The target was a WYL domain-containing protein from Actinomycetes, possibly a single domain of the full protein.

Target sequence: MTEVSARTWRFRRREAPDAAAHVQEGVASRVYPHQARFLVHAPAGTVRTQISGSAAVVRPRDDERCEVLSGAGNLDAVLMYVLLLGHDFEVLDPPELGRRCRALATRLRSAAARKH

The starting design was a 65-residue minibinder with three helices: HVIRVPRRRGTPLFRRFRAAVDRDAAEYEAAVRRGGAANPAEFFDRIFTPENRDLMAELLAEALS

Folding the sequences together gives this model.
Amino acid sequence: MTEVSARTWRFRRREAPDAAAHVQEGVASRVYPHQARFLVHAPAGTVRTQISGSAAVVRPRDDERCEVLSGAGNLDAVLMYVLLLGHDFEVLDPPELGRRCRALATRLRSAAARKH
Amino acid sequence: HVIRVPRRRGTPLFRRFRAAVDRDAAEYEAAVRRGGAANPAEFFDRIFTPENRDLMAELLAEALS
């Protein structure tokens, strides 16, 4: 283990109180110019073990799915992070992010030096 | 519209994507240890590189096919 770091302090996960979750959700939604919501097809408890610190707010939707909210200066970066979670997902907001995902895939297929 | 992510750690493309993002995340964490301010929004912006964007697009194309 390297030197003590901020990530080391975040390794020990505490049970998040409901009040803390509300405050974090409000701050994340209002501070950043871009917000995204995803429906992730995995239980909230599972996803919470994968997300460090205050990178996103995780809210249960039902026993098998959760919503992940995050804001950033670049929504594509948030999309990359959600892809890293490794679960199937849907883009709930903004709808333009869903279209952007499809446009990025199409553009890469067209422009990349692929066999087609 | 459900985006199906390839099974984690089971495909070469996903492993390359994970490795590239982990590398850039480690560089951000190292910069924070050297005295940079911790900022979750900057973490996301830091990992968004042209290489990682291209890998993400390949994963999305695979998932949507």

The site on the target took in two helical stretches, Asp76 to Leu84 and Arg100 to Arg109, along with the loop and strand running from Gly86 to Val91 and a few neighbouring residues. All structures were predicted, and the verdicts on binding were computed from them rather than measured. Each variant was compared with its parent, the best design up to that point. Substituted positions always belong to the binder.

## Variant 1: Phe17 and Ala41

Phe17 to Thr in the first helix was combined with Ala41 to Val in the second. The starting design had no reliable placement on the target, so neither old residue had assignable contacts. The variant was predicted to bind less readily and was dropped. It too lacked a dependable pose, leaving unclear whether the lost aromatic ring or the added branched side chain was responsible.

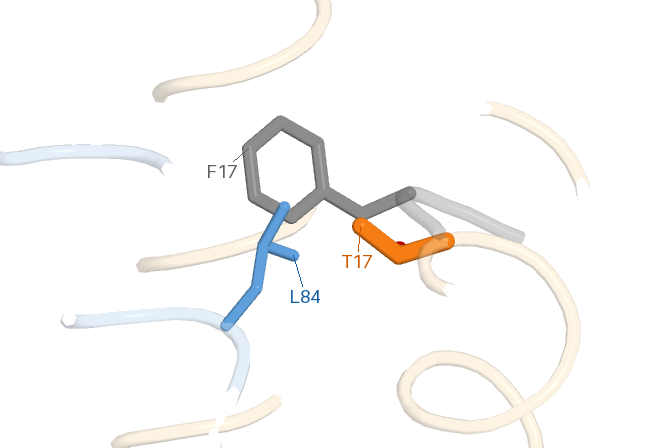
Phe17 to Thr near target Leu84, with the old binder laid onto the new pose; in the close-ups, old side chains are gray, new ones orange and target residues blue. These views use one predicted model apiece and draw its polar contacts as dashes; some don't hold up in repeat predictions, and the text doesn't count them.

## Variant 2: Val21 and Met56

Val21 to Ala shortened a side chain in the first helix, and Met56 to Tyr put a ring into the third. Neither old residue had a known partner. According to the model, the pair likely had little effect on binding. The placement remained uncertain, and the parent was kept.

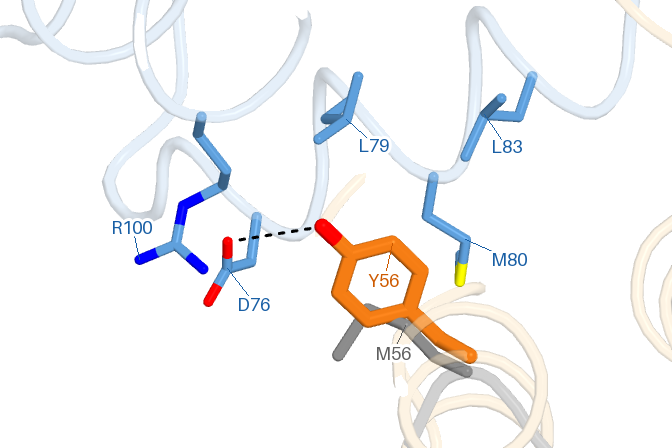
Met56 to Tyr near target Asp76, Leu79, Met80, Leu83 and Arg100, with the old binder laid onto the new pose.

## Variant 3: Arg33

Arg33 to Lys altered a first-helix residue with no established contacts. So edited, the binder was expected to bind about as strongly as before, and the change was not retained. The swap preserved the positive charge, and no definite pose emerged.

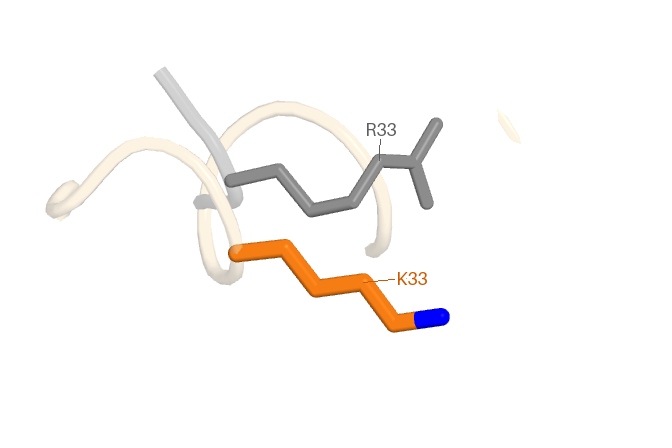
Arg33 to Lys, with the old binder laid onto the new pose and no target residue close enough to draw.

## Variant 4: His1 and Arg18

His1 to Trp at the N-terminus accompanied Arg18 to Leu in the first helix. The contacts of both old residues were unknown. The predicted interface was worse than the parent's, and the variant was discarded. Both substitutions added hydrophobic surface, but without a trustworthy pose the decline could not be traced to either.

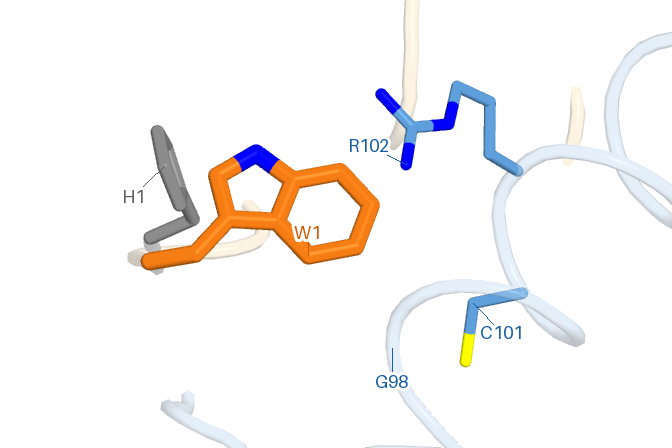
His1 to Trp near target Gly98, Cys101 and Arg102.

## Variant 5: Glu58

Glu58 to Leu removed a negative charge from the third helix, at a position with no defined partner. Relative to the parent, predicted binding persisted essentially unchanged. The extra hydrocarbon did not settle the binder on the target, and Glu58 stayed.

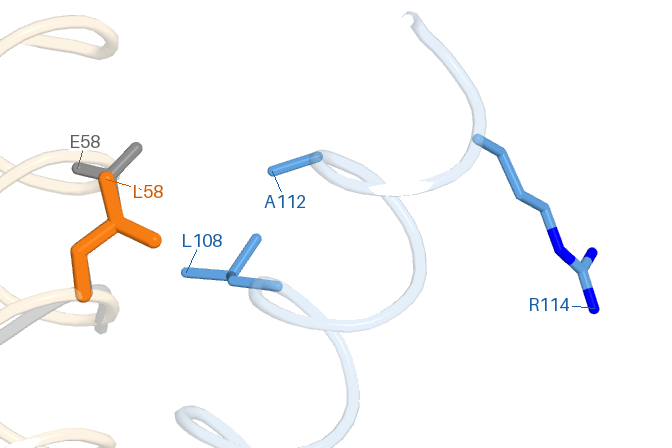
Glu58 to Leu near target Leu108, Ala112 and Arg114.

## Variant 6: Arg4 and Arg18

Arg4 to Leu in the N-terminal loop was paired with Arg18 to Trp. Neither arginine could be assigned a contact. In modelled binding the variant was impaired, and it was set aside, still without a firm pose. Both variants that made position 18 hydrophobic had now done worse, which hinted that arginine was useful there, although each carried a second substitution.

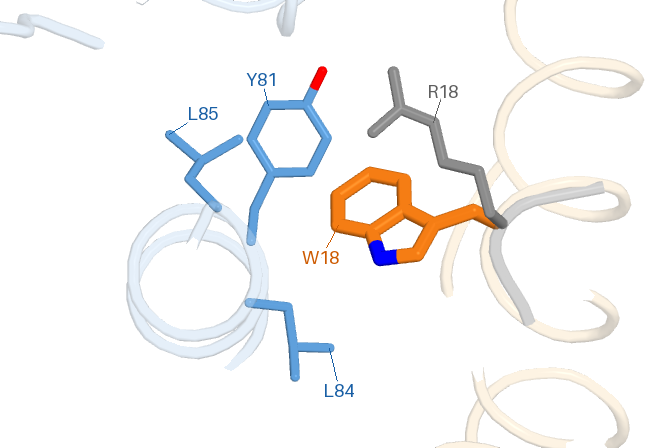
Arg18 to Trp near target Tyr81, Leu84 and Leu85, with the old binder laid onto the new pose.

## Variant 7: Leu64

Leu64 to Met changed a residue near the end of the third helix whose contacts were undetermined. The binder was predicted to engage the target much as before, so leucine was kept. Methionine offered similar bulk with more flexibility, and the pose stayed unresolved.

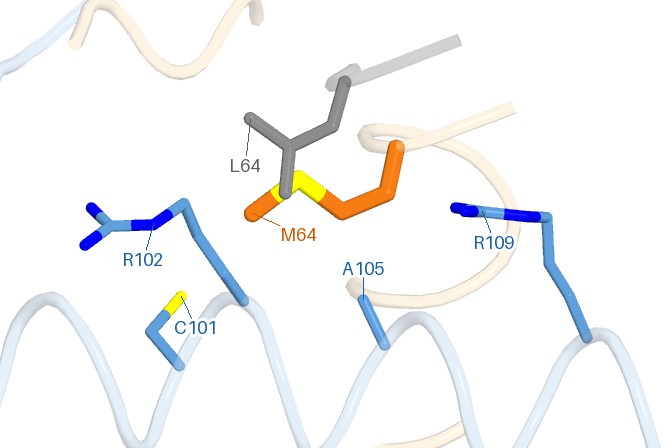
Leu64 to Met near target Cys101, Arg102, Ala105 and Arg109.

## Variant 8: Ile3

Ile3 to Leu moved the branch point of a side chain in the N-terminal loop, where no contacts were established. The model suggested little or no effect on binding, and the parent stood. With neither design reliably placed, this said little about which shape suited the position.

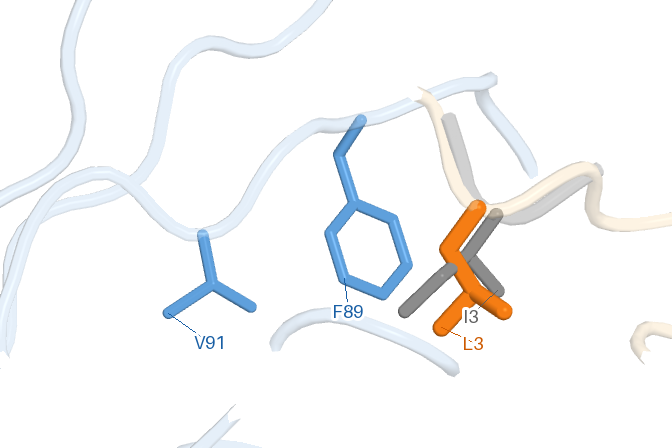
Ile3 to Leu near target Phe89 and Val91.

## Variant 9: Val21

Val21 to Leu enlarged a first-helix residue that had no identifiable partner. Binding was expected to be about as strong as the parent's, and valine was retained. Neither leucine here nor alanine in the earlier pair had produced a credible pose.

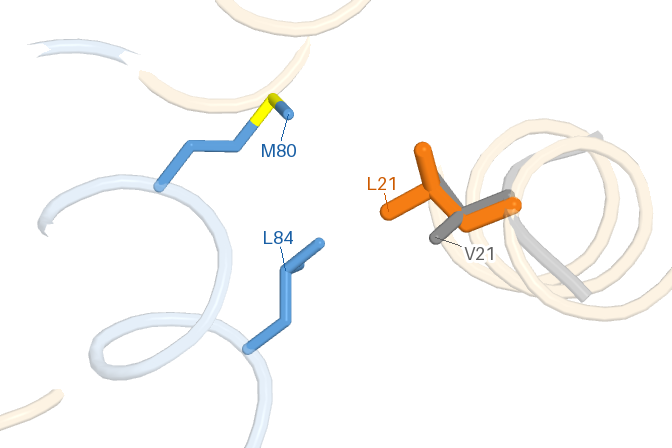
Val21 to Leu near target Met80 and Leu84, with the old binder laid onto the new pose.

## Variant 10: Asn52

Asn52 to Gln lengthened an amide side chain early in the third helix, again with no known contacts. The computed interface was roughly equal to the parent's. The longer reach brought no dependable placement, and the substitution was not carried forward.

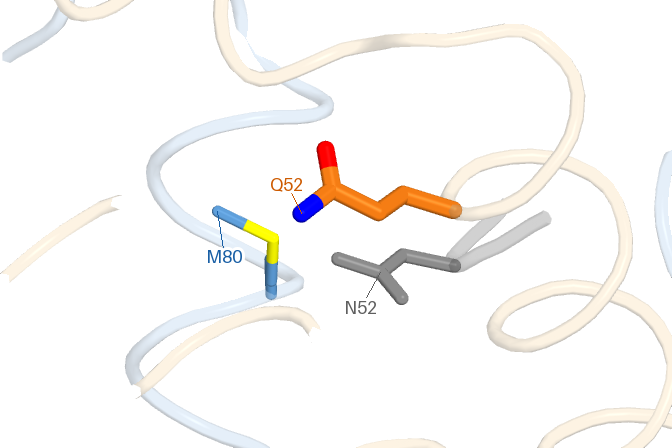
Asn52 to Gln near target Met80.

## Variant 11: Pro6

Pro6 to Ser replaced a rigid N-terminal loop residue that had no assignable contacts. Predicted binding improved greatly, and this variant became the parent.

The binder now had a well-defined pose, in which Ser6 hydrogen bonded to target Asp88 through both its backbone and its side chain. Proline has neither a backbone NH nor a hydroxyl to offer a carboxylate, and its ring restricts the chain. Serine probably supplied the missing donors and let the loop lie along the target's Phe89 strand.

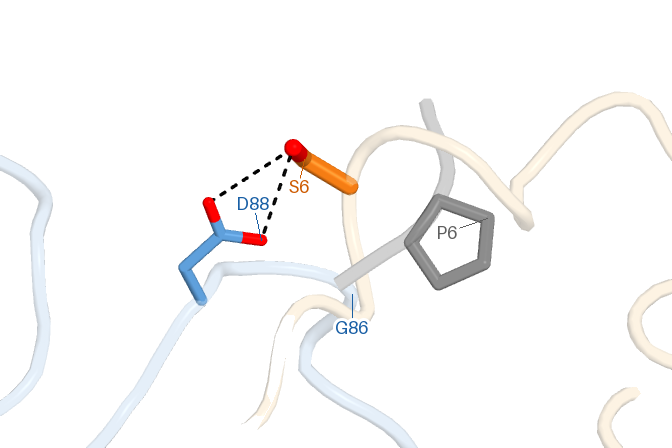
Pro6 to Ser beside target Gly86 and Asp88.

## Variant 12: Ile3

Ile3 to Thr was made on the Ser6 parent. The isoleucine had formed a backbone-to-backbone hydrogen bond with target Phe89 and rested its side chain against Phe89 and Cys101. Modelled binding was severely impaired, and the variant was rejected.

The reliable pose was lost. Threonine is branched like isoleucine but smaller and polar, so it probably filled this nonpolar spot too poorly to hold the loop in place.

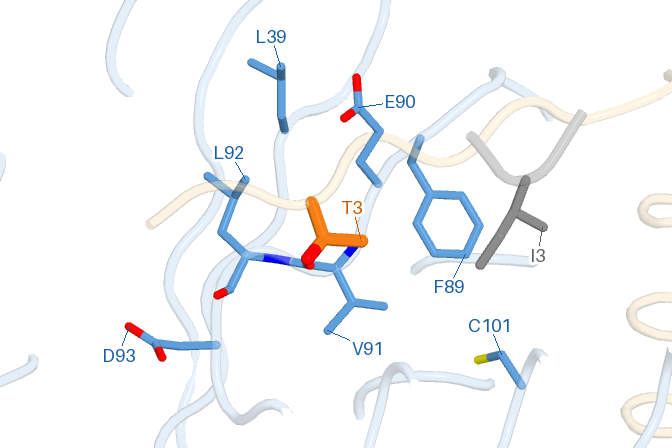
Ile3 to Thr near target Phe89, Val91 and Cys101, with the variant laid onto the earlier design's pose.

## Variant 13: Ile3

Ile3 to Asn put an amide in place of the same contacts with target Phe89 and Cys101. The binder was predicted to bind far less readily, and Ile3 stayed.

Asn3 kept the backbone pairing and packing with Phe89 and added a hydrogen bond to its backbone, but no longer touched Cys101. The pose shifted, with binder Arg4 gaining a salt bridge to target Asp88 and binder Phe43 meeting target Ala55. These gains evidently did not compensate. Both polar replacements had fared badly, suggesting that hydrophobic bulk mattered more here than extra hydrogen bonds.

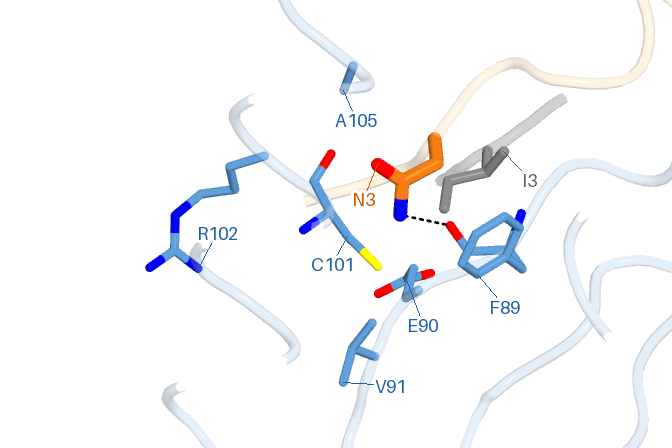
Ile3 to Asn near target Phe89, Val91 and Cys101.

## Variant 14: Leu60

Leu60 to Gln changed a third-helix residue that had packed against target Leu83 and Cys101. By the model's account, it likely diminished binding sharply, and it was not kept.

The variant could no longer be placed with confidence. Leucine had bridged the two target helices, and an amide in that nonpolar space would probably give up water without finding hydrogen-bond partners.

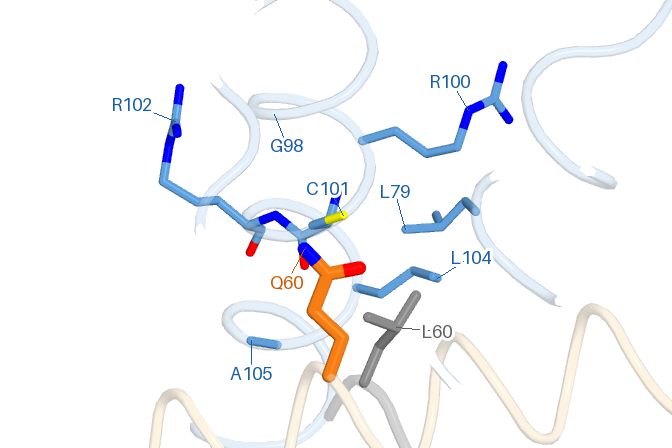
Leu60 to Gln near target Leu79, Cys101, Leu104 and Ala105, with the variant laid onto the earlier design's pose.

## Variant 15: His1 and Phe48

His1 to Gln was combined with Phe48 to Gln, in the loop after the second helix. His1 had only grazed target Phe89, Glu90 and Arg102, while Phe48 had lain against Asn74, Asp76, Ala77 and Met80. The variant was expected to bind much more strongly and became the parent, with both substitutions carried forward.

Gln1 brushed the same three residues. Gln48 hydrogen bonded to Asn74 and packed against Asn74 and Ala77. Elsewhere, binder Arg4 gained a salt bridge to target Asp88, binder Phe14 met target Leu84, and binder Pro40 met target Ser54. An amide may have suited the polar edge around Asn74 and Asp76 better than a ring, but neither substitution was tested alone, so the credit could not be divided.

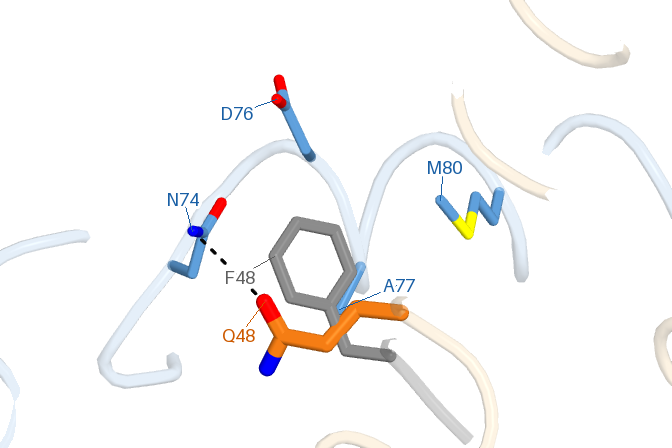
Phe48 to Gln near target Asn74, Asp76, Ala77 and Met80.

## Variant 16: Glu29 and Glu62

Glu29 to Tyr in the first helix came with Glu62 to Arg in the third. Neither glutamate had made steady contact with the target. The predicted interface was about level with the parent's, and neither change was adopted.

Tyr29 only skimmed target Trp9, and Arg62 found no consistent partner. Both positions seemed too peripheral for even a charge reversal to matter much.

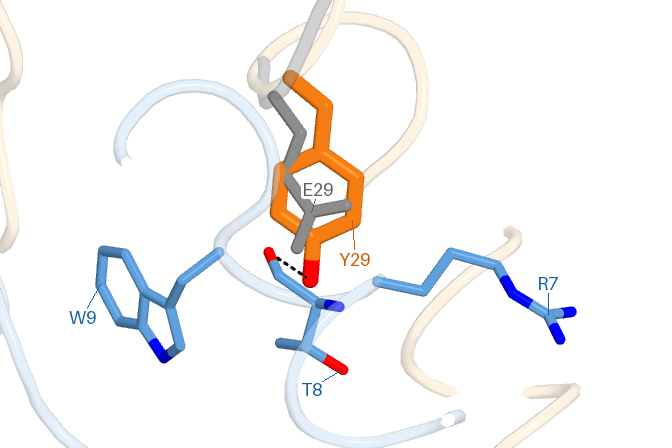
Glu29 to Tyr near target Arg7, Thr8 and Trp9, with the old binder laid onto the new pose.

## Variant 17: Ile47

Ile47 to Tyr enlarged a second-helix residue that had packed on target Met80. Relative to the parent, predicted binding deteriorated steeply, and the variant was dropped.

Tyr47 made only glancing contact with target Trp9 and Met80. Binder Pro40, Phe43 and Phe44 also lost their packing on target Ser54, Tyr81 and Ala72, respectively. The long, rigid ring probably did not fit isoleucine's space and pushed the helix away.

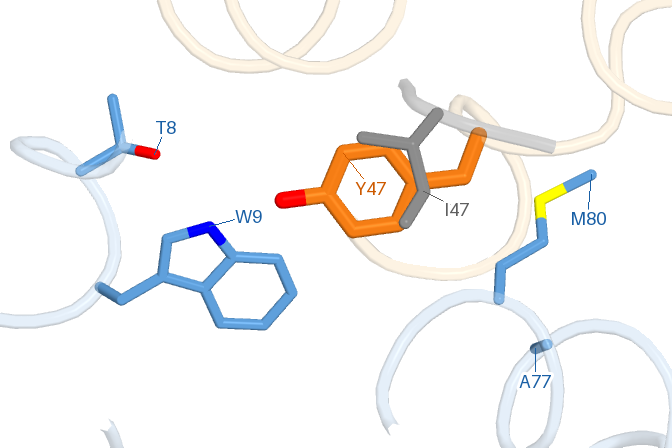
Ile47 to Tyr near target Thr8, Trp9, Ala77 and Met80.

## The best design

Variant 15 was the best overall, carrying His1 to Gln, Pro6 to Ser and Phe48 to Gln. It had a confidently modelled interface and was predicted to bind far better than the start.

Final sequence: QVIRVSRRRGTPLFRRFRAAVDRDAAEYEAAVRRGGAANPAEFFDRIQTPENRDLMAELLAEALS

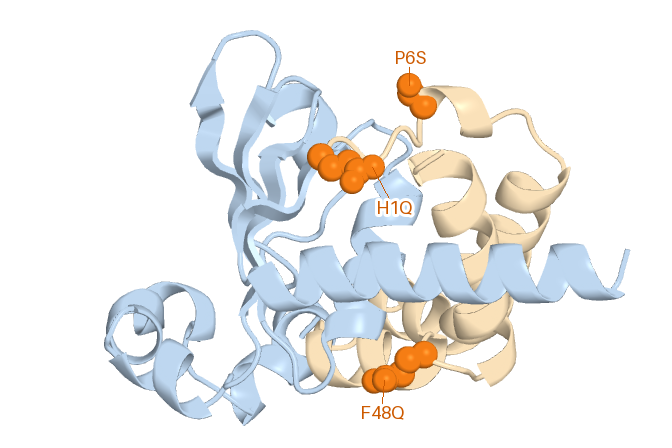
The whole final complex, with the target pale blue, the binder pale orange and the side chains that differ from the start as orange spheres.

## What the predictions favored

The predictions favored an N-terminal loop fastened along target Asp88 and Phe89. This called for a hydrogen-bond donor such as serine at binder position 6 and a hydrophobic side chain such as isoleucine at position 3, with Arg4 adding a salt bridge to Asp88.

On the target helices, they favored well-fitted nonpolar side chains: binder Leu60 against Leu83, Cys101 and Leu104, and binder Ile47 against Met80. Binder Phe14, Phe17 and Val21 covered target Leu84, binder Phe43 and Phe44 met target Tyr81, and binder Met56 lay on target Leu79, Met80 and Leu83, though none of these was tested after a pose emerged. At the polar edge, binder Gln48 bonded to target Asn74 and binder Arg53 paired with target Asp76, while sitting close to the like charge of target Arg100. The support for glutamine at 48 was shared with glutamine at 1.

The predictions argued against proline at 6, polar side chains at 3 or 60, and a bulky ring such as tyrosine at 47. Changing the outlying positions 29 and 62 together offered no predicted gain.